# Side-chain chemistry of a minibinder against phosphoribosyl-AMP cyclohydrolase

A surface that mixes acidic and basic side chains with aromatic rings and exposed main chain poses a problem of placement: a binder must cover nonpolar groups without taking polar ones out of water and leaving them unpaired. The site considered here, on phosphoribosyl-AMP cyclohydrolase from Pseudomonadota, is such a surface, spread over strands, loops and helices.

Target sequence: MSAKDIWLNKVKWTDDGLVPVIAQDATNGTVLMFAWMNREALKLTSESGEAVYWSRSRKKLWHKGEESGHVQKVKEIRLDCDEDVVLLKVEQIGGIACHTGRNHCFFQKLEKGNWLVVEPILKDPAEIYKK

Starting minibinder, 91 residues: GRELLDELMRLLAEMEAEEDDGEDDEAEDAALNMGEQTKSYLEQIENGDLSPEQRARQMAYYEQWAEAAIRLTRMVIERKRRREMMRRLLQ

The two are predicted to dock like this:
Amino acid sequence: MSAKDIWLNKVKWTDDGLVPVIAQDATNGTVLMFAWMNREALKLTSESGEAVYWSRSRKKLWHKGEESGHVQKVKEIRLDCDEDVVLLKVEQIGGIACHTGRNHCFFQKLEKGNWLVVEPILKDPAEIYKK
Amino acid sequence: GRELLDELMRLLAEMEAEEDDGEDDEAEDAALNMGEQTKSYLEQIENGDLSPEQRARQMAYYEQWAEAAIRLTRMVIERKRRREMMRRLLQ
Repeated sequence: MSAKDIWLNKVKWTDDGLVPVIAQDATNGTVLMFAWMNREALKLTSESGEAVYWSRSRKKLWHKGEESGHVQKVKEIRLDCDEDVVLLKVEQIGGIACHTGRNHCFFQKLEKGNWLVVEPILKDPAEIYKK
Repeated sequence: GRELLDELMRLLAEMEAEEDDGEDDEAEDAALNMGEQTKSYLEQIENGDLSPEQRARQMAYYEQWAEAAIRLTRMVIERKRRREMMRRLLQ
């Protein structure tokens, strides 16, 4: 095992080899999204300075924003007190972290038993993914 | 409301029937996720305990969202078909 990779062992990976990840806007503190990383995703994130997640549905690495150019440039990688959650502080290129065209993914608010949309679509998803 | 969802579901099925060449993973995932999300959201609006004003506002948000999903899905379908046509021309 390379000494350069020992730090990955501090993370308390799940039985499936994953860690939950919170991405937060480094400037304004907004929680942008929640996702998962495996060991390789976290290593690539550290090495490249851009967020790479693990897609559970596709069972492969997911370089966030690679298609749109809306990558997440990493400013800090933090580990929580129980060592089983990673916090990324990122610059969200393009200002849109959510595939719906919203700044962040936490756009439904519970009010009196209903999940109400409370965040606007800022950019058409078709424009986001247009090459 | 329901007409937009029906159109979106038809387009998503059409998109999934096209060959998956790995070129639009994020866009395709976005389209599929918005399909599930808008379906769930419309069901909540129709069945939820909302005031008439809140229901109207939430319906407008749903329609904007569903239309965005439709535009994205159509774009993905067109790009998949364009890539297939280009592959045929290069034979």

The binder meets the site mainly through its second and third helices. Each step introduces substitutions into the best design so far, called the reference, and is judged against it. All structures are computer models, and all effects on binding are predicted from them rather than measured.

## 1. D25Q and Y41E

When D25Q and Y41E are introduced into the starting design, predicted binding is weakened. Both lie in the binder's second helix. Gln25 still rests against target Arg58 but lacks the aspartate's salt bridges to Arg58 and Lys60. Glu41 gives up the tyrosine's packing on target Val117 and its hydrogen bond to that residue's main chain. Either loss could be responsible, and neither substitution is kept.

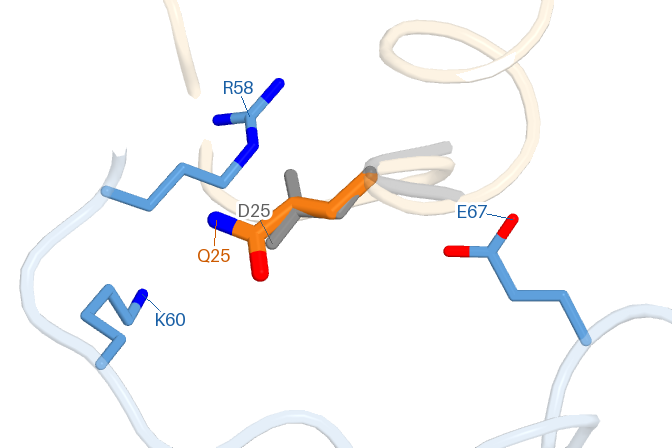
D25Q beside target Arg58, Lys60 and Glu67, with the old side chain in gray, the new one in orange and target residues in blue. Dashes in these pictures mark polar contacts in a single prediction; the description keeps to bonds found in a majority of the models.

## 2. E26H and Q44T

For binding to the target, E26H with Q44T is predicted to be very harmful. Binder Glu26, early in the second helix, hydrogen-bonds to target Trp62 and to the main chain of Gly65, Glu66 and Glu67. Histidine retains only some packing, and the neighbouring binder backbone loses its bonds to Glu67. Further along the helix, Thr44 lacks the glutamine's hydrogen bond to the backbone of target Trp115. The dismantled network around position 26 seems the likelier cause. The pair is discarded.

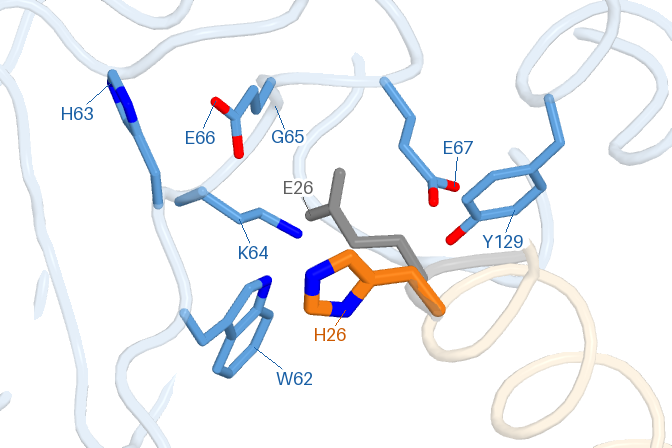
E26H with target Trp62 through Glu67 and Tyr129.

## 3. Q44V and W65E

The binder bearing Q44V and W65E is predicted to stick to the target better than the reference. In the third helix, Trp65 lies against target Thr100, Phe107 and Val117; glutamate instead touches Thr100 and Ile121 and forms a salt bridge with target Arg102. Binder Val44 only grazes target Asn114 and Trp115, which the glutamine engages closely. The new charge pair plausibly outweighs these losses, although its effect is not isolated. Both substitutions enter the reference.

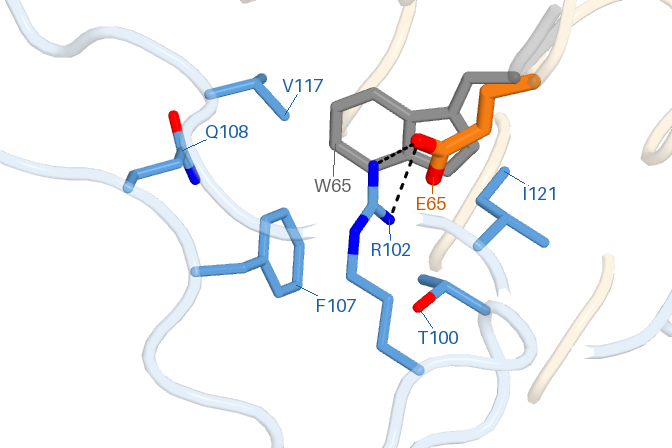
W65E among target Thr100, Arg102, Phe107, Val117 and Ile121.

## 4. E26D and N33D

Carrying E26D and N33D, the binder is essentially unchanged in predicted binding. The shorter Asp26 no longer bonds to the target main chain, but it keeps the hydrogen bond to Trp62, and its own backbone still bonds to Glu67. Two turns along, binder Asp33 gains a hydrogen bond to target His99. Either a carboxylate at position 26 preserves what matters most, or a gain offsets a loss. The reference stays as it is.

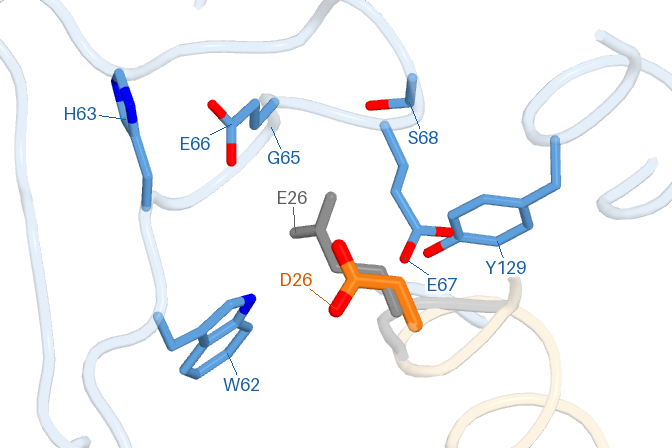
E26D near target Trp62, Gly65, Glu66, Glu67 and Tyr129.

## 5. E65R and R79P

When E65R and R79P are introduced into the reference, modelled binding is greatly weakened. Binder Arg65 replaces the salt bridge to target Arg102 with two positive charges at close range. Pro79 loses the arginine's hydrogen bond to the backbone of target Tyr129 and its contact with Lys131. Having no amide hydrogen, proline may also disturb the third helix. Both changes look costly, and both are dropped.

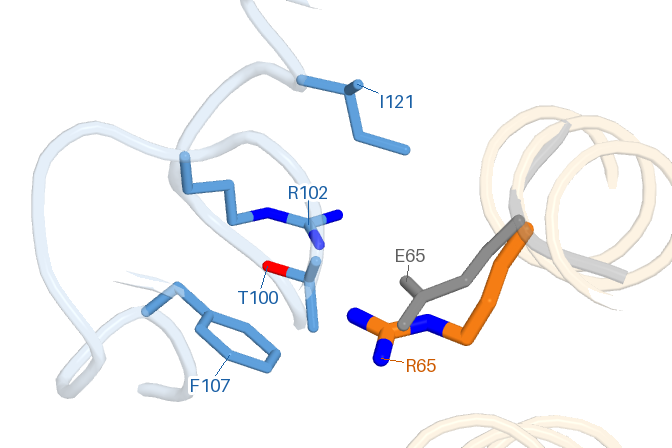
E65R with target Thr100, Arg102, Phe107 and Ile121.

## 6. E26Y and A30Q

The combination of E26Y and A30Q is computed to be severely detrimental to binding. In the reference, binder Glu26 holds its hydrogen-bond network while Ala30 fits against target His99 and Tyr129. Enlarging both on one helical face may prevent close approach, but the variant cannot be placed reliably on the target, so no new contacts are available to test this explanation. The reference is retained.

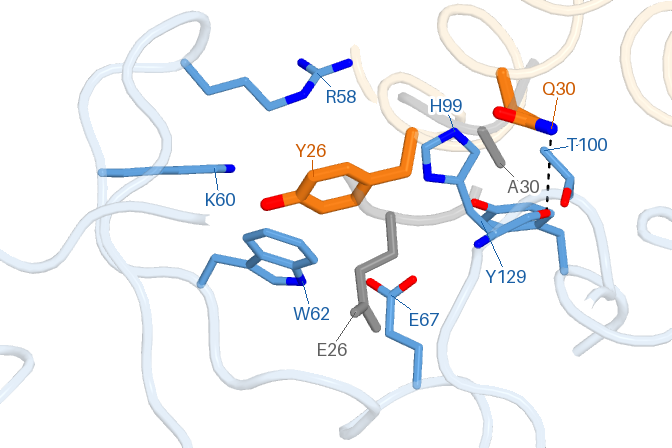
E26Y and A30Q with target Trp62, Glu67, His99, Thr100 and Tyr129.

## 7. E65I and A68K

With E65I and A68K, the binder is expected to hold the target less well than the reference. Ile65 touches target Thr100 but cannot pair with Arg102. A turn further on, Lys68 keeps the alanine's contact with target Pro125, reaches Ile121 and forms a salt bridge with Asp124. That bridge apparently fails to repay the one lost, which is consistent with a preference for acid at binder position 65. Neither change is adopted.

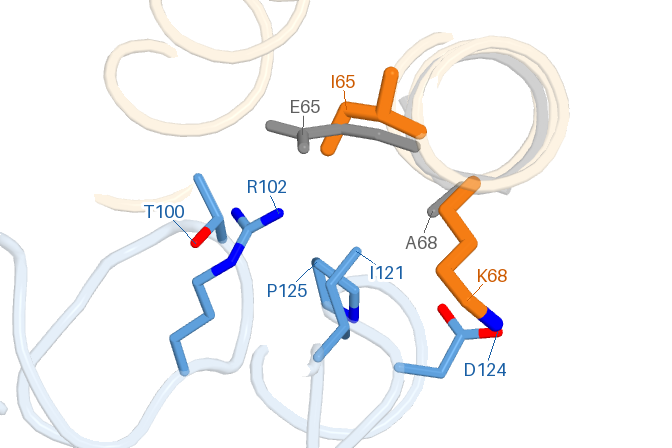
E65I and A68K facing target Thr100, Arg102, Ile121, Asp124 and Pro125.

## 8. D24N and E28L

Carrying D24N and E28L, the binder is impaired in predicted binding. Asp24, in the loop before the second helix, lies near the like charge of target Glu67 but also pairs with Lys131; asparagine removes both interactions. Within the helix, Leu28 cannot maintain the glutamate's salt bridge to target Arg58. The lost attractions probably exceed the repulsion relieved, and both acids remain in the reference.

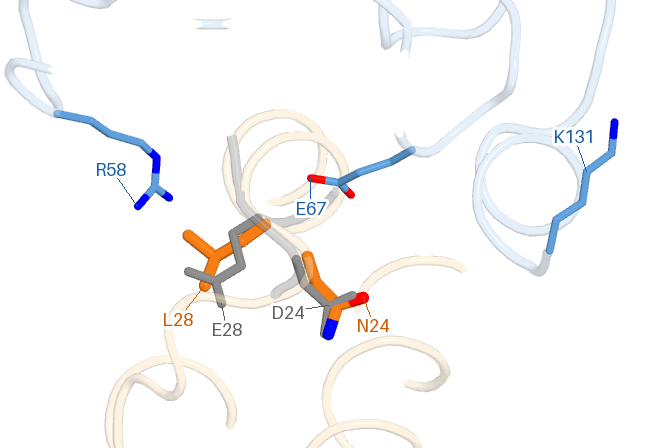
D24N and E28L near target Arg58, Glu67 and Lys131.

## 9. N33D and Y61A

When N33D and Y61A are introduced, computed binding is improved. In the third helix, Tyr61 contacts target Val117 and Glu119, whereas alanine touches only Val117. Binder Asp33, like the asparagine before it, merely brushes target His99, without the hydrogen bond seen in step 4. The contacts do not explain the gain, although they suggest that the ring at position 61 is dispensable. This design becomes the reference.

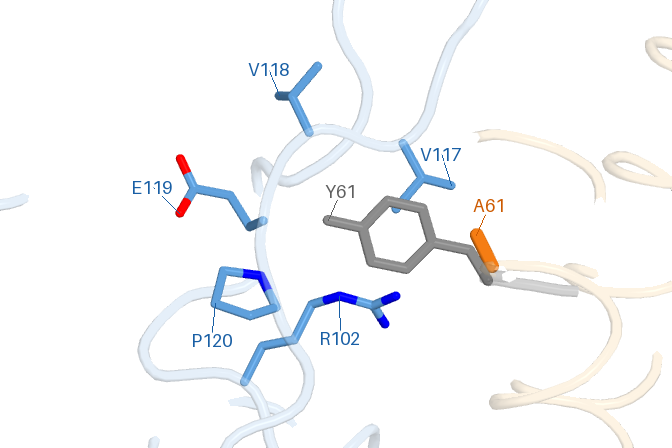
Y61A beside target Arg102 and Val117 through Pro120.

## 10. D29V and L72D

For binding, D29V with L72D is predicted to be highly damaging. Leu72, in the third helix, covers the rings of target Pro125 and Tyr129. Aspartate scarcely reaches them, and its charge would be expensive to desolvate there. In the second helix, Val29 touches target Arg58 and His99 but forfeits the salt bridge to Arg58. Each substitution appears mismatched to its surroundings, and the pair is rejected.

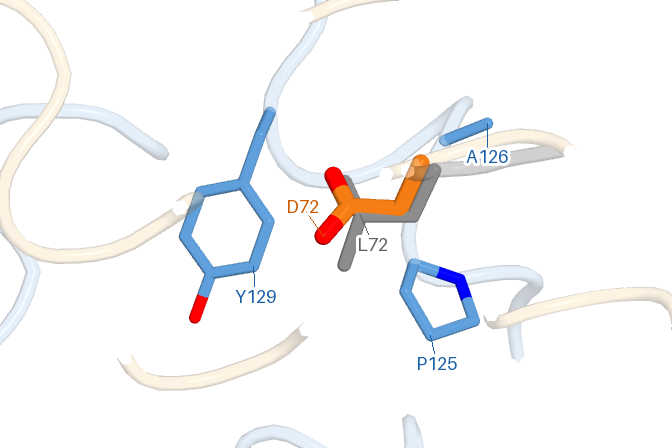
L72D opposite target Pro125, Ala126 and Tyr129.

## 11. A27G and Q64S

The binder bearing A27G and Q64S is predicted to adhere far less well than the reference. Binder Ala27 rests on target Tyr129 and bonds through its backbone to Glu67; glycine sustains neither interaction. In the third helix, Ser64 largely loses the glutamine's contact with target Ile121. Both new residues also favor helices less, so flexibility may compound the loss of packing. Neither is carried forward.

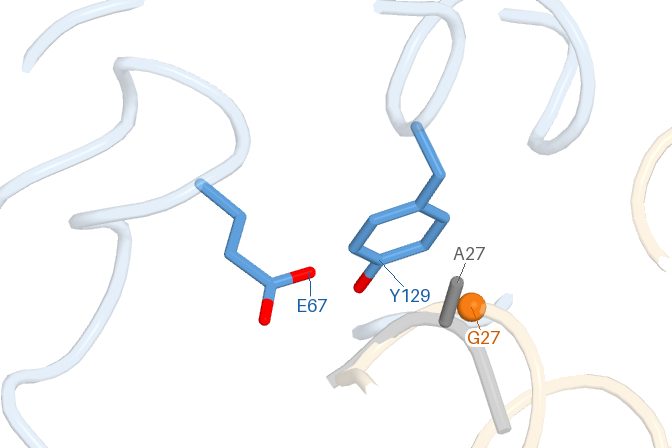
A27G with target Glu67 and Tyr129.

## 12. E26I and M75D

Carrying E26I and M75D, the binder is strongly impaired in modelled binding. Ile26 touches target Glu67 and Tyr129, but its side chain cannot hydrogen-bond, and the adjacent binder backbone again releases Glu67. In the third helix, Met75 spans target Ala126, Tyr129 and Lys130, while aspartate only skims Ala126. The loss of polar anchoring and of packing probably both contribute. The reference stands.

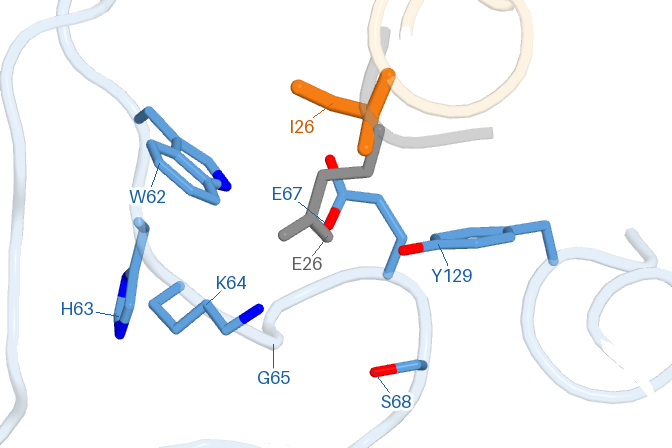
E26I among target Trp62, Gly65, Glu67, Ser68 and Tyr129.

## 13. A30L and R57Y

Introducing A30L and R57Y sharply weakens predicted binding. Binder Leu30 adds target Thr100 and Pro125 to the alanine's partners, and Tyr57 meets target Val117, whereas the arginine hardly engages the target. However, binder Glu26 loses its contact with target Gly65 and its bond to the Glu67 main chain. Bulk at position 30 may wedge the helix out of place, a reading compatible with step 6, though neither step isolates it. Both substitutions are set aside.

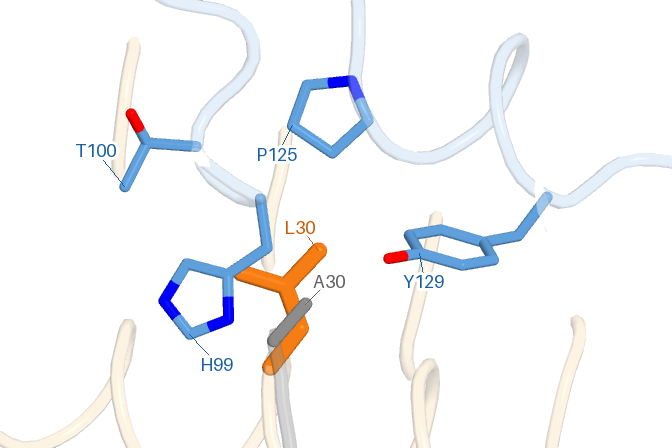
A30L against target His99, Thr100, Pro125 and Tyr129.

## 14. M34F and Y41Q

Together, M34F and Y41Q are computed to be harmful to binding. In the second helix, Phe34 touches the same target residues as methionine, Thr100 and Pro125, and Gln41 keeps the tyrosine's contact with target Val117. The contacts therefore explain little. A rigid ring may fit less well at position 34, or glutamine may offer too little nonpolar surface at position 41. The reference is unaltered.

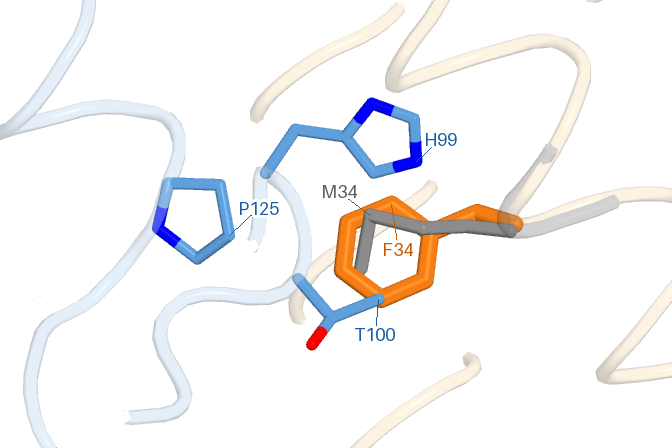
M34F beside target His99, Thr100 and Pro125.

## 15. Q37N and M75Q

The binder bearing Q37N and M75Q is expected to stick better than the reference. Gln75 gives up the methionine's packing on target Tyr129 and Lys130, but stays against Ala126 and hydrogen-bonds to the main chain of Ala126 and Tyr129. Binder position 37, in the second helix, remains only marginally in touch with target Thr100 and Phe107. The new hydrogen bonds offer a plausible explanation, but the gain belongs to the pair, which enters the reference.

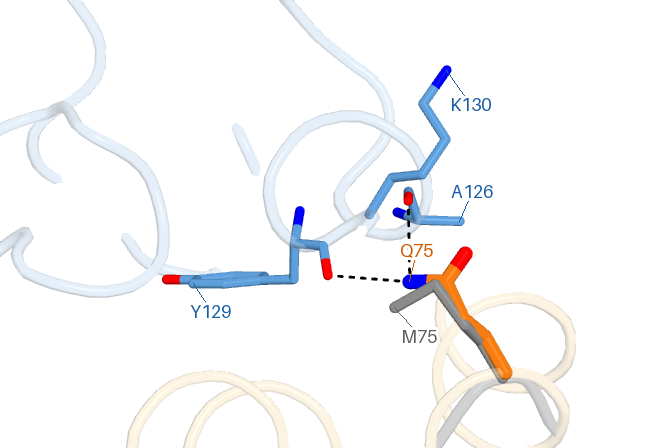
M75Q with target Ala126, Tyr129 and Lys130.

## 16. M34F and Y41Q

Carrying M34F and Y41Q, now on the updated reference, the binder is again impaired in predicted binding. Phe34 finds no new partner. In this reference binder Tyr41 lies against both Phe107 and Val117 of the target, and glutamine retains only Val117; binder Glu65 also loses contact with target Ile121. Reduced packing may account for the result, though repeating the pair cannot separate its members. It is again discarded.

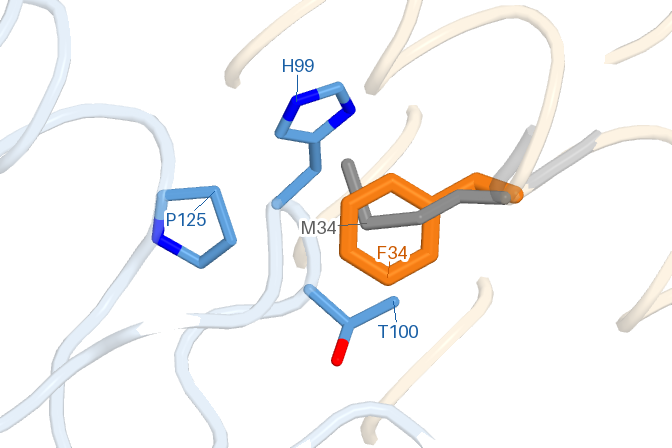
M34F with target His99, Thr100 and Pro125.

## 17. E26L and R79M

When E26L and R79M are introduced, modelled binding is weakened. Binder Leu26 lies against target Trp62, Glu67 and Tyr129 without any of the glutamate's hydrogen bonds, and the neighbouring backbone bonds to Glu67 disappear. Binder Met79 still touches target Lys131 but cannot donate the arginine's hydrogen bond to the Tyr129 main chain. Nonpolar contact seems a poor replacement for these directional interactions, and neither substitution is kept.

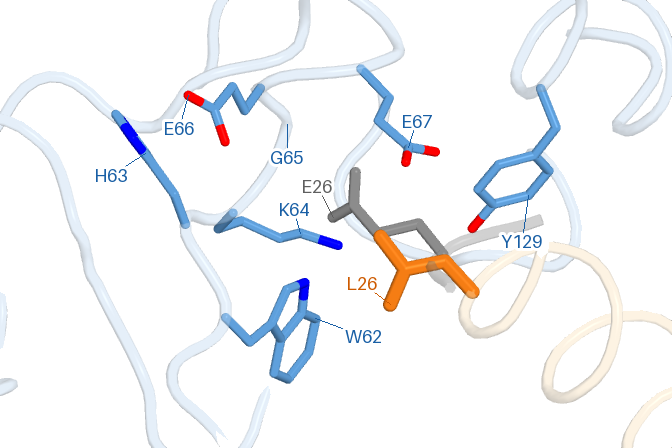
E26L with target Trp62 through Glu67 and Tyr129.

## The resulting design and the preferences of the site

The best design is the one reached in step 15, which carries N33D, Q37N, Q44V, Y61A, W65E and M75Q. It is predicted to bind far better than the starting design, and its interface is modelled with confidence.

Final sequence: GRELLDELMRLLAEMEAEEDDGEDDEAEDAALDMGENTKSYLEVIENGDLSPEQRARQMAAYEQEAEAAIRLTRQVIERKRRREMMRRLLQ

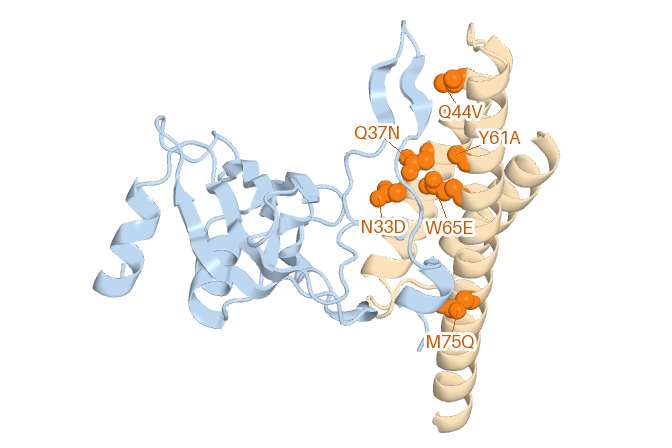
The final complex, with the target in pale blue, the binder in pale orange and side chains that differ from the start as orange spheres.

The predictions favor an acidic start to the binder's second helix. Asp25, Glu28 and Asp29 pair with target Arg58, and the preceding Asp24 with target Lys131. Binder position 26 is best served by a carboxylate that bonds to target Trp62: glutamate also reaches the target main chain, and aspartate is tolerated alongside N33D. Alanine at binder positions 27 and 30 appears to allow the close approach that this network needs.

Along the third helix, the predictions favor an acid at position 65 facing target Arg102, a nonpolar residue at 72 over target Pro125 and Tyr129, and long hydrogen-bond donors at 75 and 79 for the exposed target backbone. Alanine suffices at binder position 61, while Met34 and Tyr41 supply packing from the second helix.

Because the substitutions come in pairs, these assignments remain inferences. With that qualification, the predictions disfavor neutralizing the binder's acidic cluster, placing glycine at 27 or bulk at 30, reversing the charge at 65, putting aspartate at 72 or 75, and introducing proline at 79.